Scientist: How does a minibinder cover greasy helical side chains while also satisfying acidic groups and exposed loop backbone? This site on translation initiation factor 2 subunit beta, from Methanothermobacter thermautotrophicus, presents all three.

The target is: MDDYEKLLERAIDQLPPEVFETKRFEVPKAYSVIQGNRTFIQNFREVADALNRDPQHLLKFLLRELGTAGNLEGGRAILQGKFTHFLINERIEDYVNKFVICHECNRPDTRIIREGRISLLKCEACGAKAPLKNV

The starting binder, our first parent, is: GKSLKELAEIVEEAIEKFLSEGKAPSPRALEVAEDLQRALREAVKEGDKEAALEAILKFIFFALAKQGRIPGSSKPTPSELARRLLRYFN

Folding the sequences together gives this model.
């Protein structure tokens, strides 16, 4: 181990082990049904809440990625068109990677902030600020 | 209790080595480490134990992530941990 790694290990040894007893973040699963020419994401509010994200922001992303229209209704999302739950959940994973996960420390403890005209992903775990593309 | 002063000295030296040995893999990673170095130094200078512990924890989580040693986990944040751990340090 080099000097940096030795210092890091010494620091870790001085912290109580509960600091490192965190649960791995799991991307929340959407549950959807197709009825006619529409797809209903039944637990959409719960998914957005688990990500600590505005459900309108998540919906806008999904509509763009799926090339369709839709709206929120009573905690669920209604999409025009027939989409499998596999496709929906793949797009939600893309959303998490693009708008939730900090790419400096890999933690999901982030929020979207504005500084001027630019949206930033601010990490509350390491402090990184990264520019975000508009949905 | 553990010595917060000793921990801060270790981490301050670790951040300095991280920066001087070019361990930051990107300009953003470099900026994070520099911001945390500044935050830790200021907290120690002001005697702000909670801010110092917060900066220490932020750096450790950041460093472990760069080494692939901590999963993408959620809560608690370093700010929340710092508040809870104040009683652990003297």
């Amino acid at each position: 181990m080099d000097d940096y790694e030795k210092l890091l290990e010494r620091a870790i040894d001085q912290l109580p082990p509960e600091v490192f007893e965190t649960k791995r973040f799991e991307v929340p699963k959407a549950y959807s049904v197709i009825q006619g020419n529409r797809t209903f994401i039944q637990n959409f509010r719960e998914v957005a809440d688990a990500l600590n994200r505005d459900p309108q922001h998540l919906l806008k992303f999904l509509l763009r990625e799926l090339g369709t229209a839709g709206n929120l209704e009573g905690g669920r999302a209604i999409l025009q068109g027939k989409f499998t739950h596999f496709l929906i959940n793949e797009r939600i994973e893309d959303y998490v990677n693009k708008f939730v996960i900090c790419h400096e420390c890999n933690r999901p403890d982030t929020r979207i902030i504005r500084e001027g005209r630019i949206s930033l992903l601010k990490c509350e775990a390491c402090g990184a600020k990264a520019p975000l593309k508009n949905v | 209790g553990k010595s917060l002063k000793e921990l801060a000295e270790i981490v301050e030296e670790a951040i300095e080595k991280f920066l001087s040995e070019g361990k930051a893999p990107s300009p953003r990673a470099l900026e994070v480490a520099e911001d945390l170095q500044r935050a830790l130094r200021e907290a120690v200078k002001e005697g702000d134990k909670e801010a110092a512990l917060e900066a220490i924890l932020k750096f450790i989580f950041f460093a472990l992530a760069k080494q692939g040693r901590i999963p993408g986990s959620s809560k608690p944040t370093p700010s929340e941990l710092a508040r809870r751990l104040l009683r652990y340090f003297n």

Colleague: All structures and binding effects here are computed, not measured. The mutations are in the binder, and the partners they touch belong to the target.

Scientist: What about proline 71 to glutamine with serine 73 to glutamate, in the binder's long loop?

Colleague: Pro71 rests on Arg24, while Ser73 touches Thr22 and hydrogen-bonds to Arg107. Binding is predicted to stay about the same, so the parent stands. Gln71 only grazes the target and Glu73 bonds to Thr22 instead, apparently an even trade.

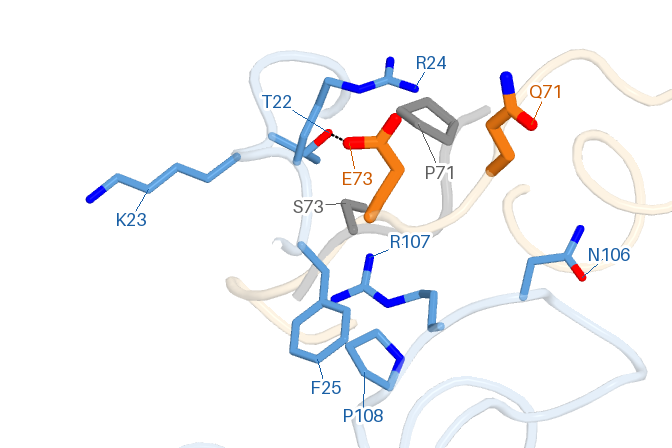
Proline 71 to glutamine and serine 73 to glutamate, with old side chains gray, new ones orange, and target residues including Thr22, Arg24 and Arg107 blue. These views use one predicted model apiece and draw its polar contacts as dashes; a bond that most other predictions lack is treated as absent in the text.

Scientist: And valine 32 to threonine with lysine 58 to phenylalanine?

Colleague: Val32 touches Ala128, and Lys58 lies against Ala125 and Cys126. The pair is predicted to weaken binding. Thr32 keeps its contact and Phe58 spreads across Glu124 to Gly127, but packing on target Glu104 diminishes elsewhere, which may contribute.

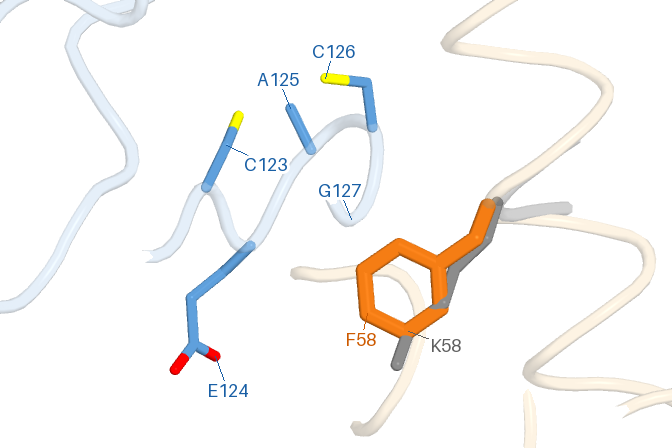
Lysine 58 to phenylalanine, beside target Cys123 to Gly127.

Scientist: In helix 3, isoleucine 60 to asparagine and alanine 63 to methionine?

Colleague: Ile60 meets Ala11 and Phe20, and Ala63 meets Leu8. This design is predicted to weaken binding greatly. Asn60 touches only Leu8, while Met63 adds Tyr4. A polar amide probably suits this greasy patch poorly, though methionine's bulk could also matter.

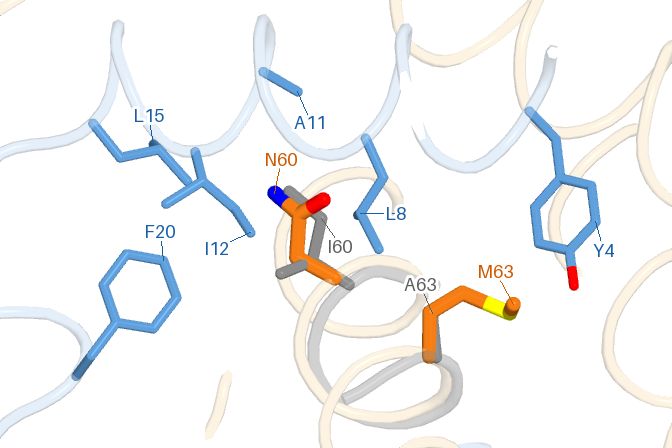
Isoleucine 60 to asparagine and alanine 63 to methionine, near target Tyr4, Leu8 and Phe20.

Scientist: Arginine 28 to leucine with lysine 58 to arginine?

Colleague: Arg28, in helix 2, touches Glu104 and Ala130 and bonds to Lys129's backbone; Lys58 sits on Ala125 and Cys126. Predicted binding hardly moves, and neither is kept. Leu28 trades that bond for packing while Arg58 bonds to the Glu124 and Ala125 backbone, perhaps compensating.

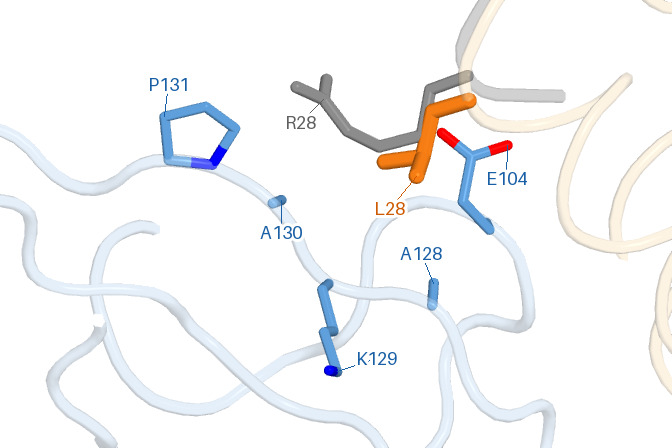
Arginine 28 to leucine, near target Glu104, Lys129 and Ala130.

Scientist: How about leucine 64 to methionine and serine 73 to arginine?

Colleague: Leu64 covers Ile12 and Phe20, and Ser73 bonds to Arg107. These mutations are predicted to weaken binding. Met64 keeps both partners, and Arg73 gains a salt bridge to Glu93. Binder Ile60 loses Phe20, but that also happens harmlessly in the first design, so the cause is unclear.

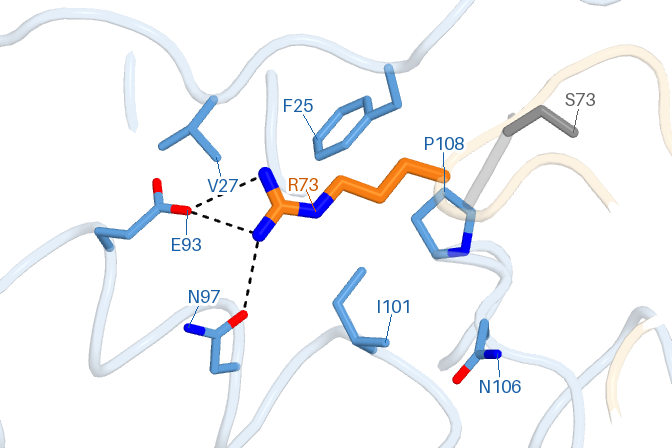
Serine 73 to arginine, near target Phe25, Glu93 and Asn97.

Scientist: Lysine 66 to arginine, threonine 77 to valine and leucine 85 to tyrosine?

Colleague: Lys66 forms a salt bridge with Glu104, Thr77 touches Asp109, and Leu85 touches Pro16. Together the mutations are predicted to weaken binding. Those partners remain and Tyr85 adds Val19, but binder positions 62 and 66 stop packing against Glu104, a possible cause.

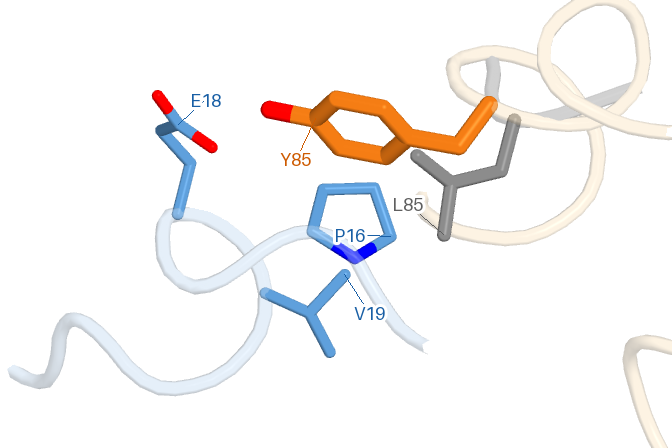
Leucine 85 to tyrosine, near target Pro16, Glu18 and Val19.

Scientist: Arginine 28 to valine with lysine 75 to glycine?

Colleague: Arg28 reaches Glu104, Lys129 and Ala130, while Lys75 only brushes Thr22, Arg107 and Asp109. This design is predicted to strengthen binding and becomes the parent. Val28 retains Glu104, Gly75's backbone bonds to Arg107, and binder Ser74 gains bonds to target Lys23's backbone. Glycine may let the loop settle, though neither mutation is tested alone.

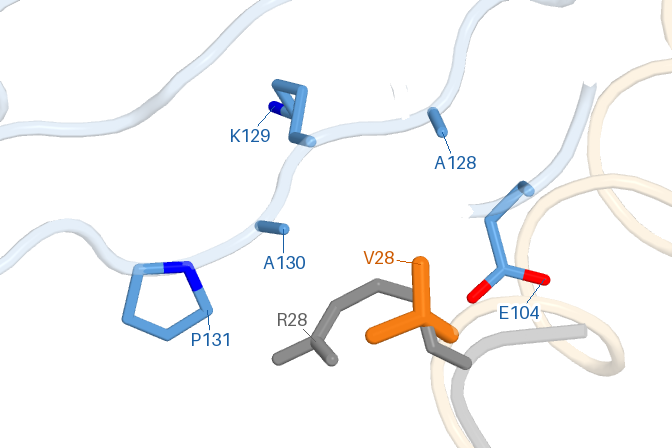
Arginine 28 to valine, near target Glu104 and Ala130.

Scientist: In the loop, arginine 69 to tyrosine and proline 76 to tryptophan?

Colleague: Arg69 pairs with Glu9, and Pro76's backbone bonds to Arg107. The change is predicted to weaken binding slightly. Trp76 keeps its bond, while Tyr69 exchanges the salt bridge for Phe20. Binder Ser74 loses its new bonds, which may add to the cost.

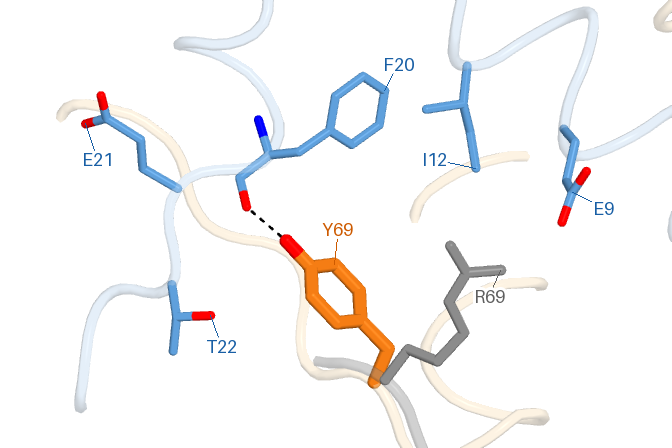
Arginine 69 to tyrosine, near target Glu9 and Phe20.

Scientist: Alanine 14 to methionine with threonine 77 to arginine?

Colleague: Ala14, in helix 1, faces Tyr4 and Leu7; Thr77 touches Asp109. Predicted binding is essentially unchanged, and the parent stays. Met14 adds Leu8 and Arg77 forms a salt bridge with Asp109, but binder Leu64 loses Ile12, possibly cancelling the gains.

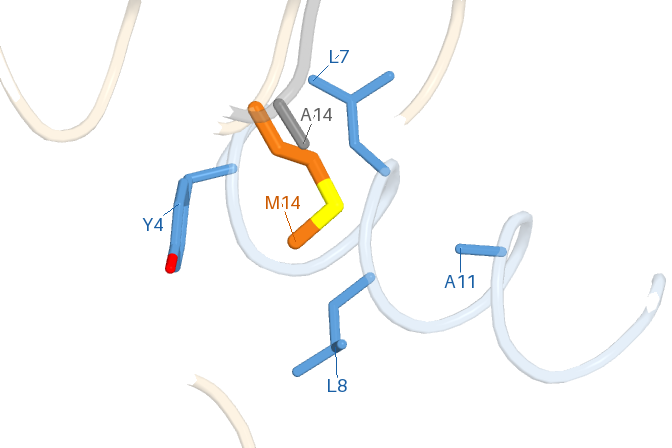
Alanine 14 to methionine, near target Tyr4, Leu7 and Leu8.

Scientist: What of isoleucine 70 to methionine and serine 74 to glutamate?

Colleague: Ile70 grazes Asn106, while Ser74 bonds to Lys23's backbone and touches Phe25. The pair is predicted to strengthen binding and is carried forward. Met70 makes only glancing contacts. Glu74 keeps the backbone pairing and lies against Lys23, Phe25 and Pro108, so broader loop packing may be responsible.

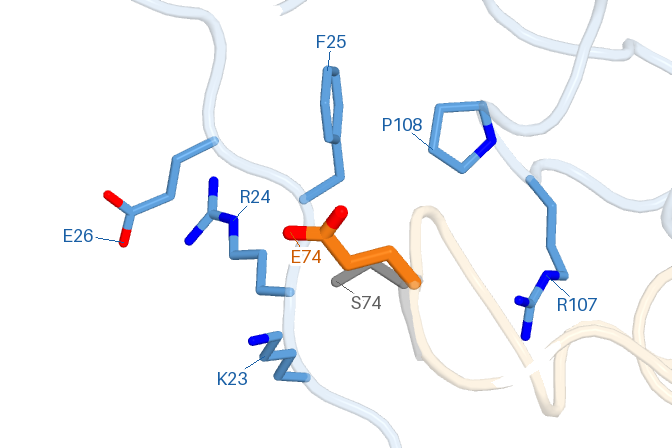
Serine 74 to glutamate, near target Lys23, Phe25 and Pro108.

Scientist: Glycine 72 to isoleucine with glutamate 74 to proline?

Colleague: Gly72 and Glu74 pair backbone to backbone with Phe25 and Lys23, respectively. This is predicted to weaken binding sharply. Ile72 keeps its bond and adds packing, but Pro74 loses Lys23, probably because proline has no amide hydrogen to donate.

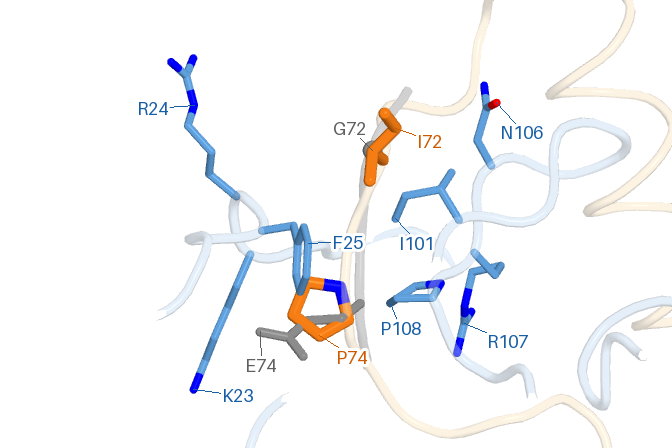
Glycine 72 to isoleucine and glutamate 74 to proline, near target Lys23, Phe25 and Ile101.

Scientist: Glutamate 12 to leucine, lysine 23 to tyrosine and glycine 72 to proline?

Colleague: Glu12 has no lasting contact, the binder's Lys23 pairs with Asp2 and touches Tyr4, and Gly72 bonds to Phe25. Binding is predicted to hold level, so none is kept. Leu12 stays uninvolved, Tyr23 swaps the salt bridge for a hydrogen bond to Glu5, and Pro72 retains Phe25 while adding Asn106. The exchanges seem to balance.

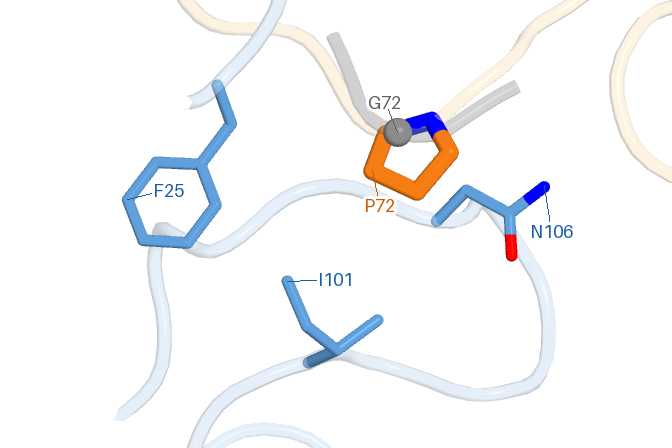
Glycine 72 to proline, near target Phe25, Ile101 and Asn106.

Scientist: Lysine 58 to phenylalanine, now with lysine 66 to histidine?

Colleague: Lys58 touches Cys126, and Lys66 pairs with Glu104. The design is predicted to weaken binding greatly. Phe58 again covers Glu124 to Gly127, His66 offers only a hydrogen bond, and binder Gly72 loses Phe25. The missing charge pair probably hurts, though both designs containing Phe58 fare badly.

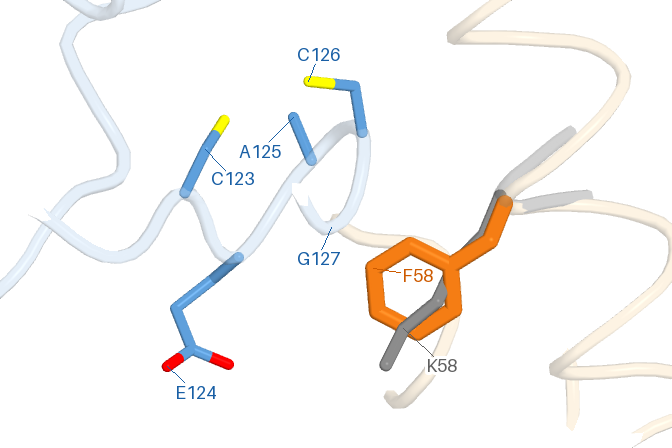
Lysine 58 to phenylalanine, near target Glu124, Ala125 and Cys126.

Scientist: Arginine 38 to lysine, glycine 72 to isoleucine and leucine 85 to tyrosine?

Colleague: Arg38 has no steady partner, Gly72 bonds to Phe25, and Leu85, in helix 4, touches Pro16. These are predicted to strengthen binding slightly, giving a new parent. Lys38 remains uninvolved, Ile72 nestles against Phe25, Ile101 and Asn106, and Tyr85 adds Val19. Extra nonpolar contact may help, suggesting that the earlier setbacks with Ile72 and Tyr85 come from their companion mutations.

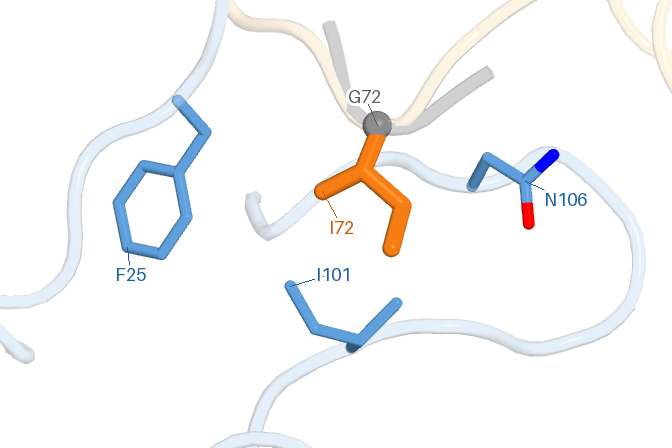
Glycine 72 to isoleucine, near target Phe25, Ile101 and Asn106.

Scientist: Lysine 17 to arginine, proline 71 to tyrosine and leucine 81 to glycine?

Colleague: Lys17 lies on Asp3, Tyr4 and Leu7; Pro71 skims Asn106, and Leu81 skims Val19. No real change in binding is predicted, so the parent remains. Arg17 forms a salt bridge with Asp3, Tyr71 bonds to Thr22's backbone, and Gly81 has no partner. Packing lost elsewhere, on target Ala11 and Leu15, may offset the gains.

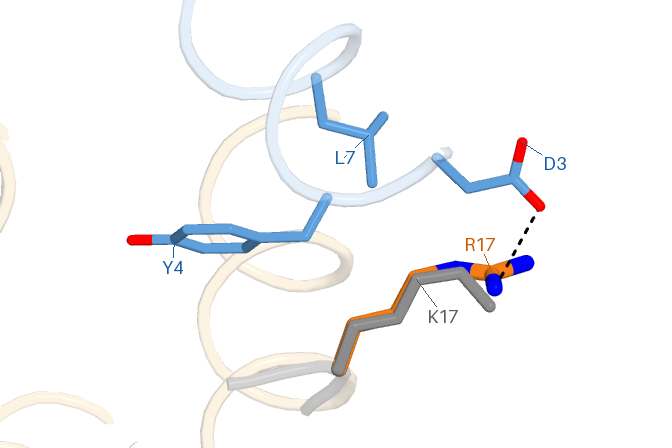
Lysine 17 to arginine, near target Asp3, Tyr4 and Leu7.

Scientist: In helix 2, alanine 29 to histidine and leucine 36 to isoleucine?

Colleague: Ala29 just reaches Glu104, as Leu36 does Cys126. The pair is predicted to weaken binding severely. Ile36 still only grazes Cys126, while His29 bonds to Glu104 and binder Phe62 loses that partner. Crowding around Glu104 is a plausible cause.

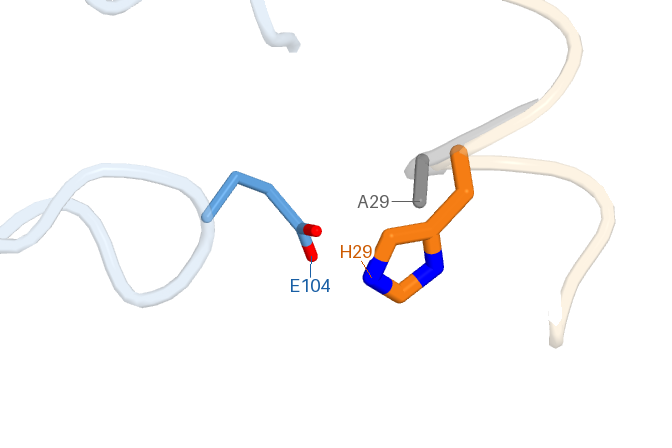
Alanine 29 to histidine, beside target Glu104.

Scientist: Which design is best overall?

Colleague: The parent carrying Val28, Lys38, Met70, Ile72, Glu74, Gly75 and Tyr85. Its interface is modelled confidently, and the combination is predicted to strengthen binding greatly over the start.

Its sequence is: GKSLKELAEIVEEAIEKFLSEGKAPSPVALEVAEDLQKALREAVKEGDKEAALEAILKFIFFALAKQGRMPISEGPTPSELARRYLRYFN

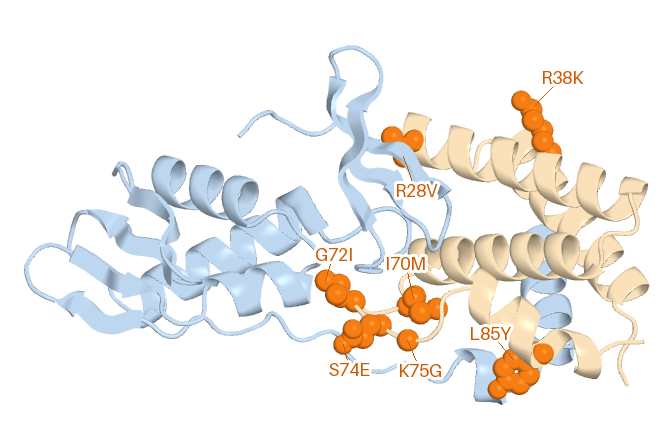
The final complex, with the target pale blue, the binder pale orange and mutated side chains as orange spheres.

Scientist: So what does this target want from a binder?

Colleague: The predictions favor nonpolar side chains at binder positions 10, 14, 60, 61 and 64 against the target's helical patch, with Tyr85 at its edge. They favor a loop whose backbone bonds to target Lys23, Phe25, Asn106 and Arg107, with glycine at 75 and side chains that pack at 72 and 74. Around target Glu104, they favor keeping the binder's Lys66 salt bridge and Phe62 packing, with a small residue at 29.

They disfavor designs with a polar residue at 60, proline at 74, phenylalanine at 58, or histidine at 29 or 66, although each appears only alongside another mutation. Additional salt bridges do not reliably improve predicted binding.